The starting design is a nanobody that sits against a bacterial toxin, holding on mainly through its CDR2 and CDR3 loops.

The toxin sequence: MMAYTLVISPVARDDLKQIYQYGALNWGISRATSYLEHIKEQLWHLTEHPEMGVMRDELLPAMRSLSVDSHVVFYRLQELQVQIVRVLHARQDPQLHIK

The starting nanobody: EVQLVESGGGLVQPGGSLRLSCAASGFTISSYLMSWVRQAPGKGLEWIGRIFKGGSTDYNPSLKSLVTISRDNSKNTLYLQMNSLRAEDTATYYCARVYVDDSLDGDQWRGRPDYWGQGTTVTVSS

Predicted complex (target, then binder):
């Protein structure tokens, strides 16, 4: 099976942790857990649909983004990997947070 | 104690339809990523698709128009609906439970089948 593998950067892991922590504080543990699991499901979908995100070459070469509710996943495709770079709130400016 | 039992295979004509079942015991099916895989005679395993804990699905792009995965959580049973069957769909069909490691403590997320059923054979022939 020649599916893409999924790699999550240390910064993107921290993004997900902060999303969970914010949700747990403001919406409760149950909703925060469900929201995090929903984001994770979308990341796993990318291993079979790596091109479903929108191309974002204006940010960085080979960058793509995928909207998930109030957040946007920024990822790139290299070496048969879906590389998760950041998970930002939709109101954050990606130019300020992506290198 | 974990068991997966596939059923519903048999002989079907080209263009026909068939629904396979996978009865699970020893675990709650909705708590795991579940998958269907097939093996044609003399060939390797071919992944068909998966259903996530939340109910969303992914499919092998070459099979997407032919198959639908669903589940009935009250019966702890996974289903594979197959339509417009062709001779090349002749195979033994397996369901699998997938172990997923997507902890936020690591950077490489993994999923691999950890339990398989015995398989059910589908033969597409006129």
């Amino acid at each position: 099976m020649m599916a893409y593998t999924l790699v999550i950067s240390p910064v993107a892991r921290d993004d997900l942790k902060q999303i969970y922590q914010y949700g747990a504080l403001n919406w409760g543990i149950s909703r925060a857990t469900s929201y995090l699991e929903h984001i994770k499901e979308q990341l796993w979908h990318l291993t079979e649909h790596p091109e479903m995100g929108v191309m974002r070459d204006e940010l960085l070469p080979a960058m793509r983004s995928l909207s998930v509710d109030s957040h946007v996943v920024f990822y790139r495709l290299q070496e048969l990997q879906v590389q998760i770079v950041r998970v930002l709130h939709a109101r954050q400016d990606p130019q300020l947070h992506i290198k | 104690e974990v068991q997966l039992v596939e059923s519903g295979g048999g002989l079907v004509q080209p263009g026909g339809s068939l629904r396979l079942s996978c009865a699970a015991s020893g675990f709650t099916i909705s708590s795991y990523l579940m998958s269907w895989v097939r093996q044609a005679p003399g060939k390797g395993l071919e992944w068909i698709g998966r259903i996530f804990k939340g109910g969303s699905t992914d499919y092998n792009p070459s099979l997407k128009s032919l198959v639908t995965i669903s589940r009935d959580n009250s019966k702890n049973t996974l289903y594979l609906q197959m339509n417009s069957l062709r001779a090349e769909d002749t195979a033994t069909y397996y369901c699998a439970r997938v172990y997923v490691d997507d902890s936020l403590d690591g950077d490489q997320w993994r999923g691999r089948p950890d339990y398989w059923g015995q398989g059910t054979t589908v033969t597409v022939s006129s």

Residues are numbered sequentially along each chain, with no antibody numbering scheme. Every structure and binding outcome here is a computational prediction, not an assay result.

CDR2 lies along a toxin helix, where the nanobody's F52 rests on the target's E41, W44 and H45, surrounded by hydrogen bonds. CDR3 reaches across to a strand, and its D107 and W109 pair backbone to backbone with the target's I8 and L6. Each mutant below makes one change to the current lead, the best design up to that point.

Let's talk about G to F at position 106, a CDR3 glycine that only grazes the target's R13. It is predicted to hurt binding badly, and no reliable bound arrangement emerges. The loop probably has no room for an aromatic ring here.

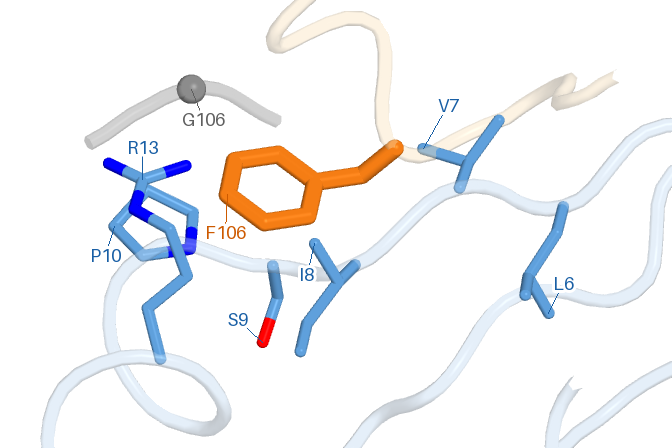
G to F at 106, overlaid on the lead's pose, with the old residue gray, the new one orange and target residues, including I8 and R13, blue. Dashes in these pictures mark polar contacts in a single prediction; a bond that most other predictions lack is treated as absent in the text.

The next mutant has W to V at position 109. Besides pairing with the strand, this tryptophan nestles among the target's L6, I8, L16, K40, L43 and W44. Given valine, the mutant is expected to fall far short of the current lead in binding. It cannot be placed on the toxin with confidence, likely because valine leaves much of a greasy pocket empty.

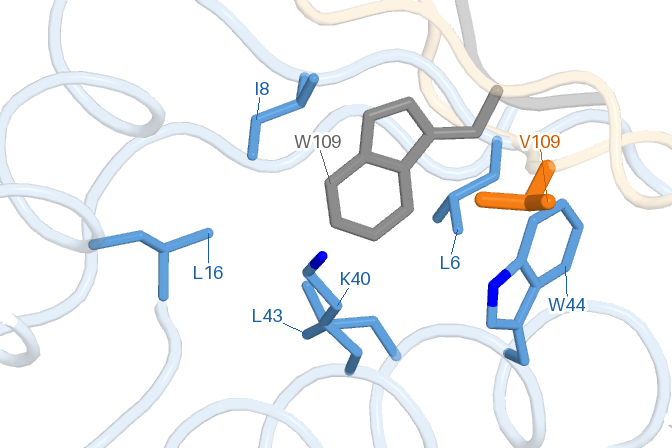
W to V at 109, overlaid on the lead's pose, among target L6, I8, L16, K40, L43 and W44.

Q to W at position 108 replaces a CDR3 glutamine that brushes the target's L6. Once tryptophan is in the sequence, predicted affinity is much lower. No convincing complex forms, and one plausible reading is that so large a ring disturbs the backbone pairing on either side.

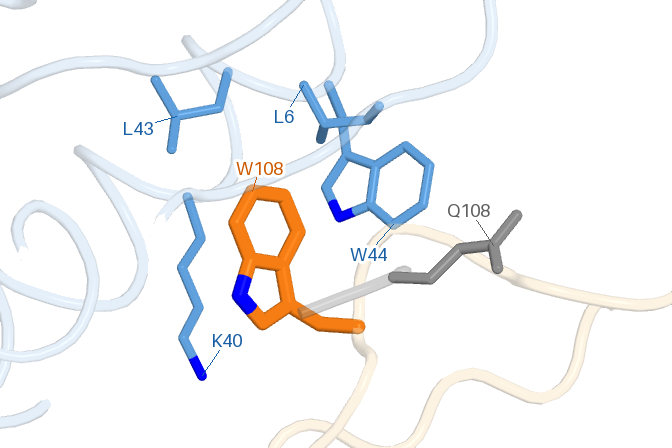
Q to W at 108, overlaid on the lead's pose, near target L6, K40, L43 and W44.

Consider L to I at position 104, where the CDR3 leucine leans on the target's helical L16 and K17. Modelled binding hardly changes, so the lead keeps leucine. Isoleucine holds both contacts and also reaches the target's L36, apparently doing much the same job with the same hydrophobic bulk.

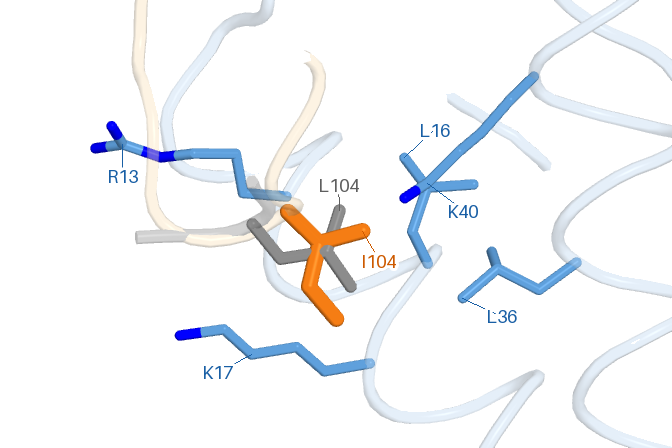
L to I at 104, beside target R13, L16, K17, L36 and K40.

G to W at position 106 returns to the glycine by the target's R13. With this mutation, the nanobody is expected to bind far less well than the current lead. It finds no dependable position on the toxin, which, as with phenylalanine, suggests crowding.

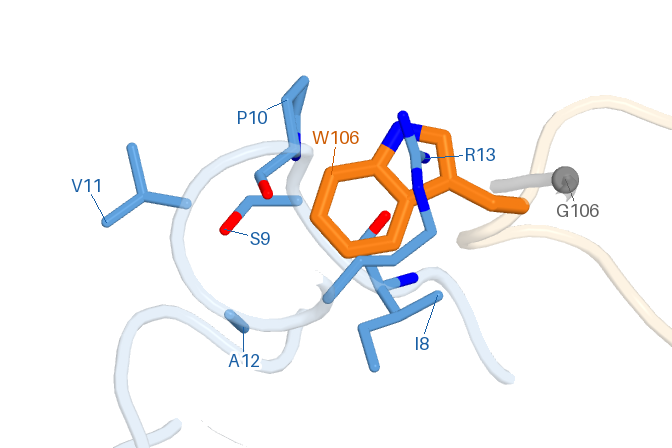
G to W at 106, overlaid on the lead's pose, along target I8 through R13.

G to S at position 106 changes that same glycine, with its glancing contact to the target's R13. Once serine is in place, predicted affinity is higher, and this mutant becomes the current lead. Serine also just skims R13, so contacts don't explain the gain. It may restrain a flexible loop while staying small enough to fit.

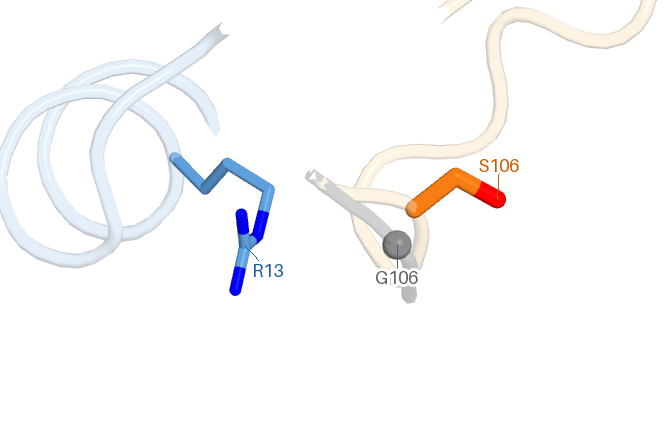
G to S at 106, next to target R13.

Now take W to I at position 109. In the new lead, the tryptophan bonds to the backbone of the target's L6 and presses against L6, I8, K40, L43 and W44. The mutation is predicted to damage binding severely, leaving the complex uncertain. Isoleucine is hydrophobic too, but presumably cannot span the pocket as a broad, flat ring does.

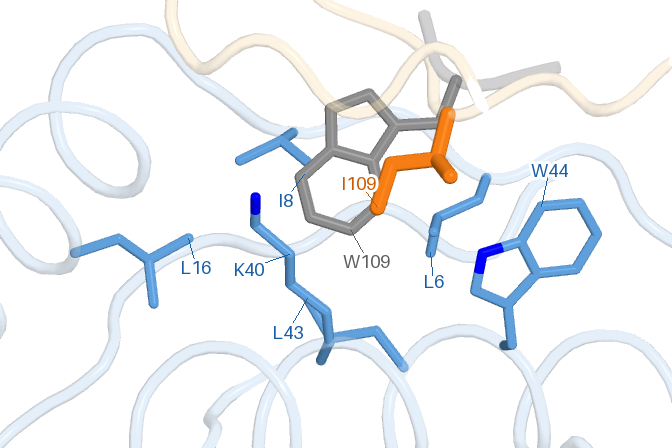
W to I at 109, among target L6, I8, L16, K40, L43 and W44.

G to D at position 111 alters a CDR3 glycine that scarcely reaches the target's W44. Given aspartate, the mutant is expected to surpass the current lead in binding, and it takes over, carrying S106 along. The new side chain settles against W44. That added contact may explain the gain, as may a stiffer loop, while no salt bridge appears for the charge.

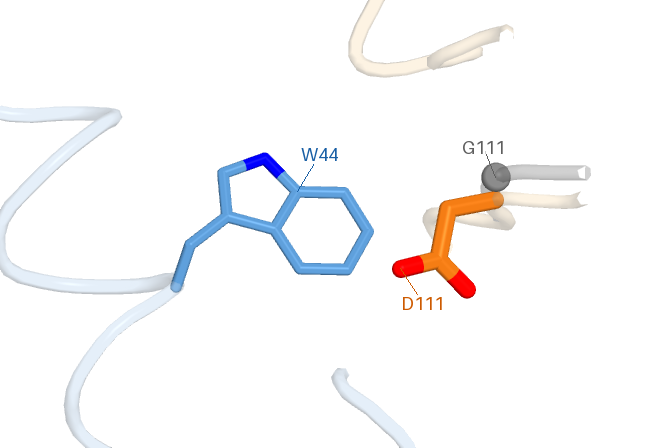
G to D at 111, next to target W44.

Over in CDR2, F to A at position 52 changes the residue lying across the target's E41, W44 and H45. Once alanine is there, computed affinity drops steeply, and no trustworthy binding mode remains. A methyl group probably cannot cover the stretch of helix that the ring does.

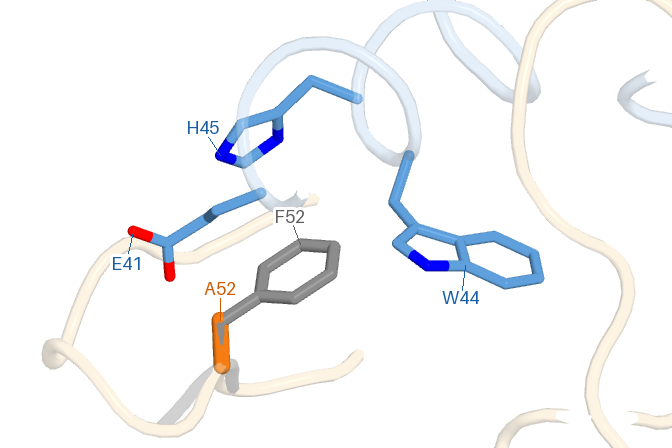
F to A at 52, overlaid on the lead's pose, facing target E41, W44 and H45.

Let's look at D to H at position 58. This CDR2 aspartate hydrogen-bonds to the target's H45 and H49 and sits against H45 and E48. The mutation is predicted to hurt binding greatly. Histidine keeps the H45 and E48 contacts but loses the bond to H49. Elsewhere, the nanobody's R50 gives up its bond to the backbone of target W44, and its F52 and L104 ease off target H45 and K40, respectively. A compact, negatively charged acceptor seems to suit the two histidines, with the fit of neighboring residues depending on it.

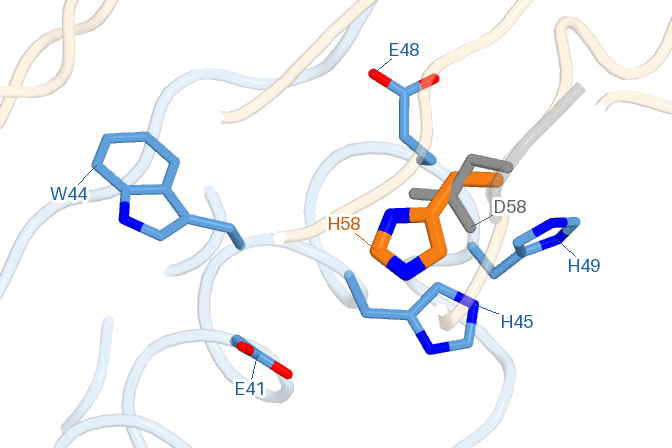
D to H at 58, beside target E41, W44, H45, E48 and H49.

Next comes L to V at position 104. The leucine now touches the target's L16, K17 and K40, and its backbone bonds to target R13. With valine, expected binding falls well below that of the current lead, by a large margin, and the nanobody has no clear placement. Since isoleucine is tolerated in an earlier lead, shorter reach is a likelier cause than branching near the backbone.

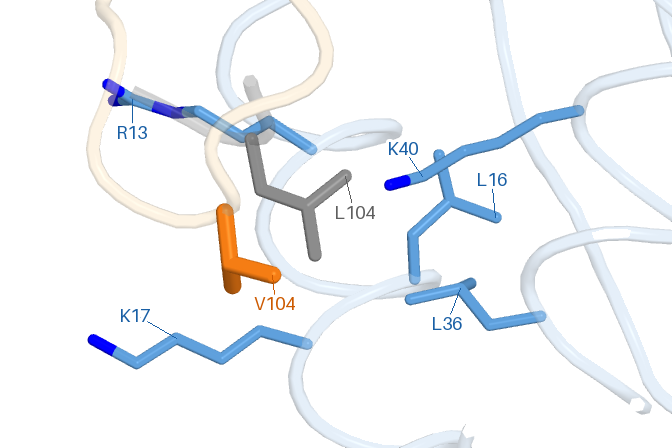
L to V at 104, beside target R13, L16, K17, L36 and K40.

L to A at position 33 changes a CDR1 leucine with no consistent toxin contact. Once the mutation is made, predicted affinity is far lower, and the bound structure is in doubt. Direct contacts can't account for this. The leucine may brace the binding loops from within the nanobody.

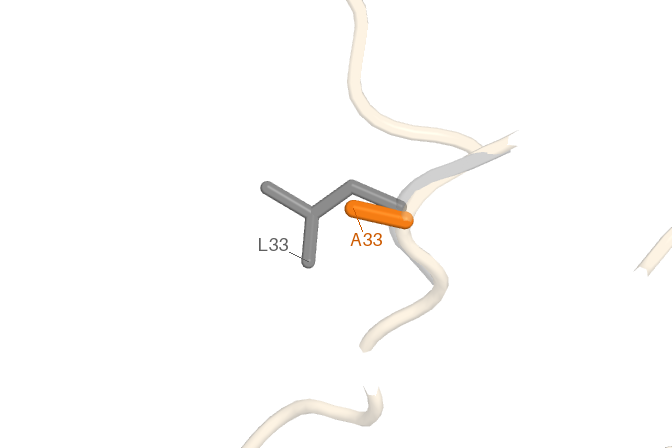
L to A at 33, overlaid on the lead's pose, with no target residue close enough to draw.

Turn to S to Y at position 106, where serine lightly meets the target's R13. This is predicted to weaken binding sharply, with no credible complex. All three aromatics tried here behave alike, which points to a size limit.

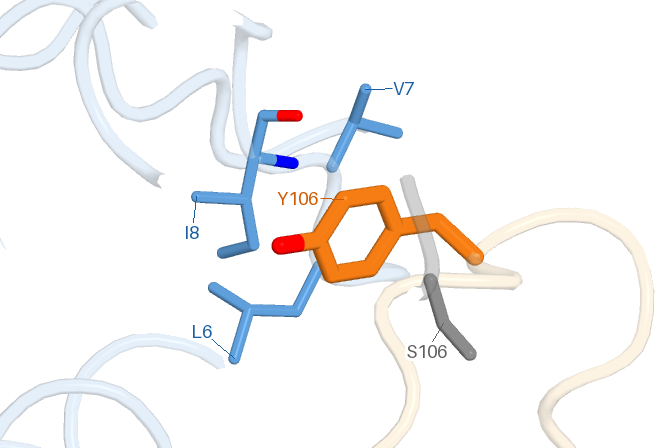
S to Y at 106, overlaid on the lead's pose, near target L6, V7 and I8.

W to L at position 109 revisits the tryptophan lodged between the target's strand residues L6 and I8 and helical L16, K40, L43 and W44. Given leucine, the mutant is expected to trail far behind the current lead in binding. Like the valine and isoleucine mutants, it has no reliable placement. Hydrophobicity without tryptophan's size and shape appears insufficient.

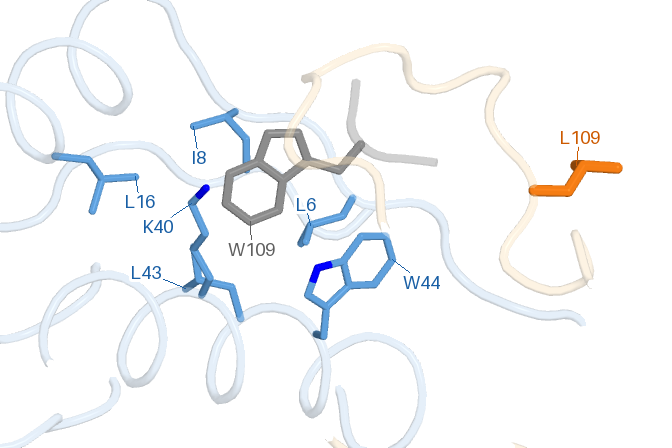
W to L at 109, overlaid on the lead's pose, among target L6, I8, L16, K40, L43 and W44.

Q to V at position 108 swaps a glutamine that now skirts the target's T5, L6 and V7. Once valine is in the sequence, predicted affinity rises, and it joins S106 and D111 in the current lead. The same faint contacts remain, so they offer no explanation. Valine branches at its first side-chain carbon and favors an extended backbone, which may ready this segment to pair with the toxin's strand.

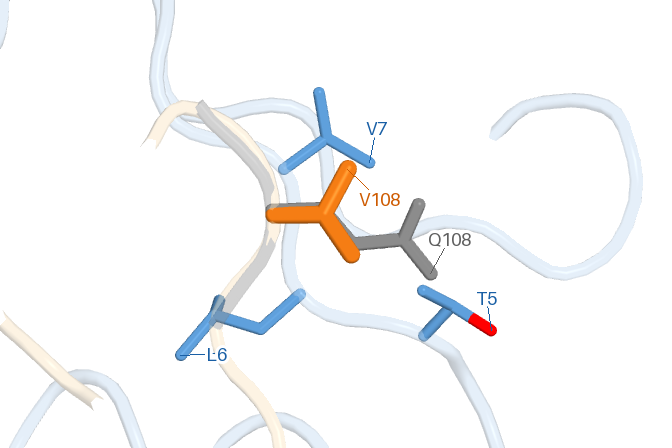
Q to V at 108, alongside target T5, L6 and V7.

Let's talk about R to G at position 110, a CDR3 arginine in marginal contact with the target's W44. It does heavy harm to modelled binding. Glycine stays just within reach of W44, but the nanobody's D58 and D102 lose their hydrogen bonds to target H45 and W44, respectively, and its L104 comes away from target K40. Glycine probably loosens the loop, with effects that spread across the interface.

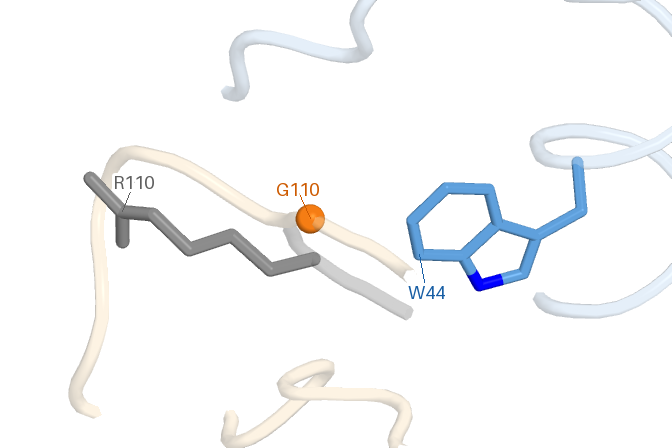
R to G at 110, next to target W44.

V to I at position 108 adds a carbon to the valine that brushes the target's T5, L6 and V7. With isoleucine, the mutant is expected to roughly equal the current lead in binding, so valine stays. The contacts remain light, and the tie fits the idea that the branching they share is what matters.

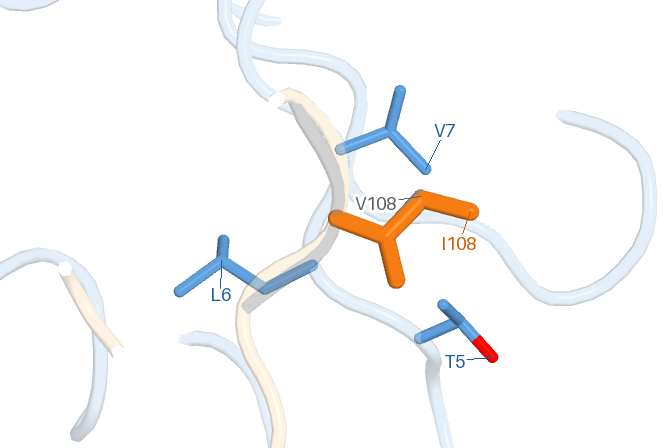
V to I at 108, alongside target T5, L6 and V7.

D to F at position 58 replaces the aspartate that bonds to the target's H45 and H49 and touches its E48. Once phenylalanine is in, computed affinity is much lower. The ring lies against target E41 and H45 but makes neither hydrogen bond. The nanobody's R50 gains a salt bridge to target E48, and its P61 meets target H49. However, R50 loses its bonds to target W44 and T47, and the nanobody's S56 loses its bond to H45. The new contacts seem a poor trade for the original polar network.

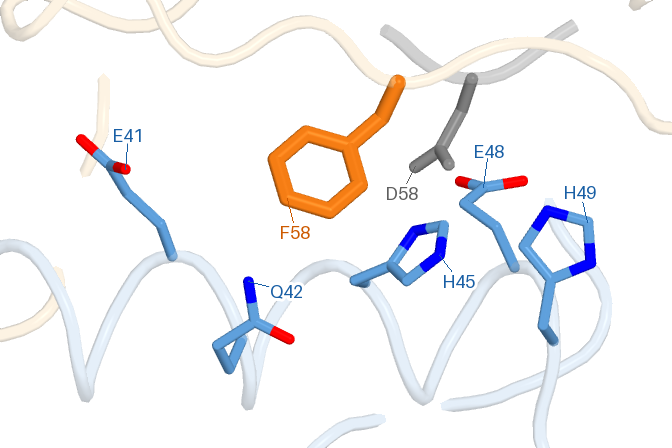
D to F at 58, beside target E41, Q42, H45, E48 and H49.

The top-ranked design combines G to S at 106, Q to V at 108 and G to D at 111. It is predicted to bind far better than the start, with a confidently modelled interface in which the nanobody's D105 also forms a salt bridge to the target's K17.

Its sequence: EVQLVESGGGLVQPGGSLRLSCAASGFTISSYLMSWVRQAPGKGLEWIGRIFKGGSTDYNPSLKSLVTISRDNSKNTLYLQMNSLRAEDTATYYCARVYVDDSLDSDVWRDRPDYWGQGTTVTVSS

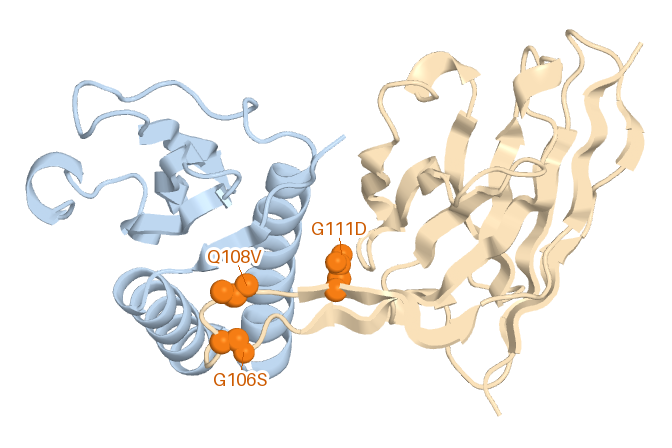
The whole final complex, with the toxin pale blue, the nanobody pale orange and its S106, V108 and D111 side chains as orange spheres.

For this toxin, the predictions favor a binder with two aromatic anchors: W109 in the pocket between strand and helices, and F52 on the helix bearing the target's W44. They favor aspartate at 58 facing the target's H45 and H49, and leucine or isoleucine at 104. The nanobody's R50, K53, S56, D102 and D107 supply further polar contacts, though no mutant tests them.

Around the anchors, the preferred side chains are modest in size: serine at 106, valine or isoleucine at 108 along the strand, and aspartate at 111 against the target's W44. The predictions argue against shrinking either anchor, shortening 104 to valine, or putting rings at 58, 106 or 108. They also favor keeping the nanobody's L33 and R110, which appear to matter greatly despite making little or no contact with the toxin.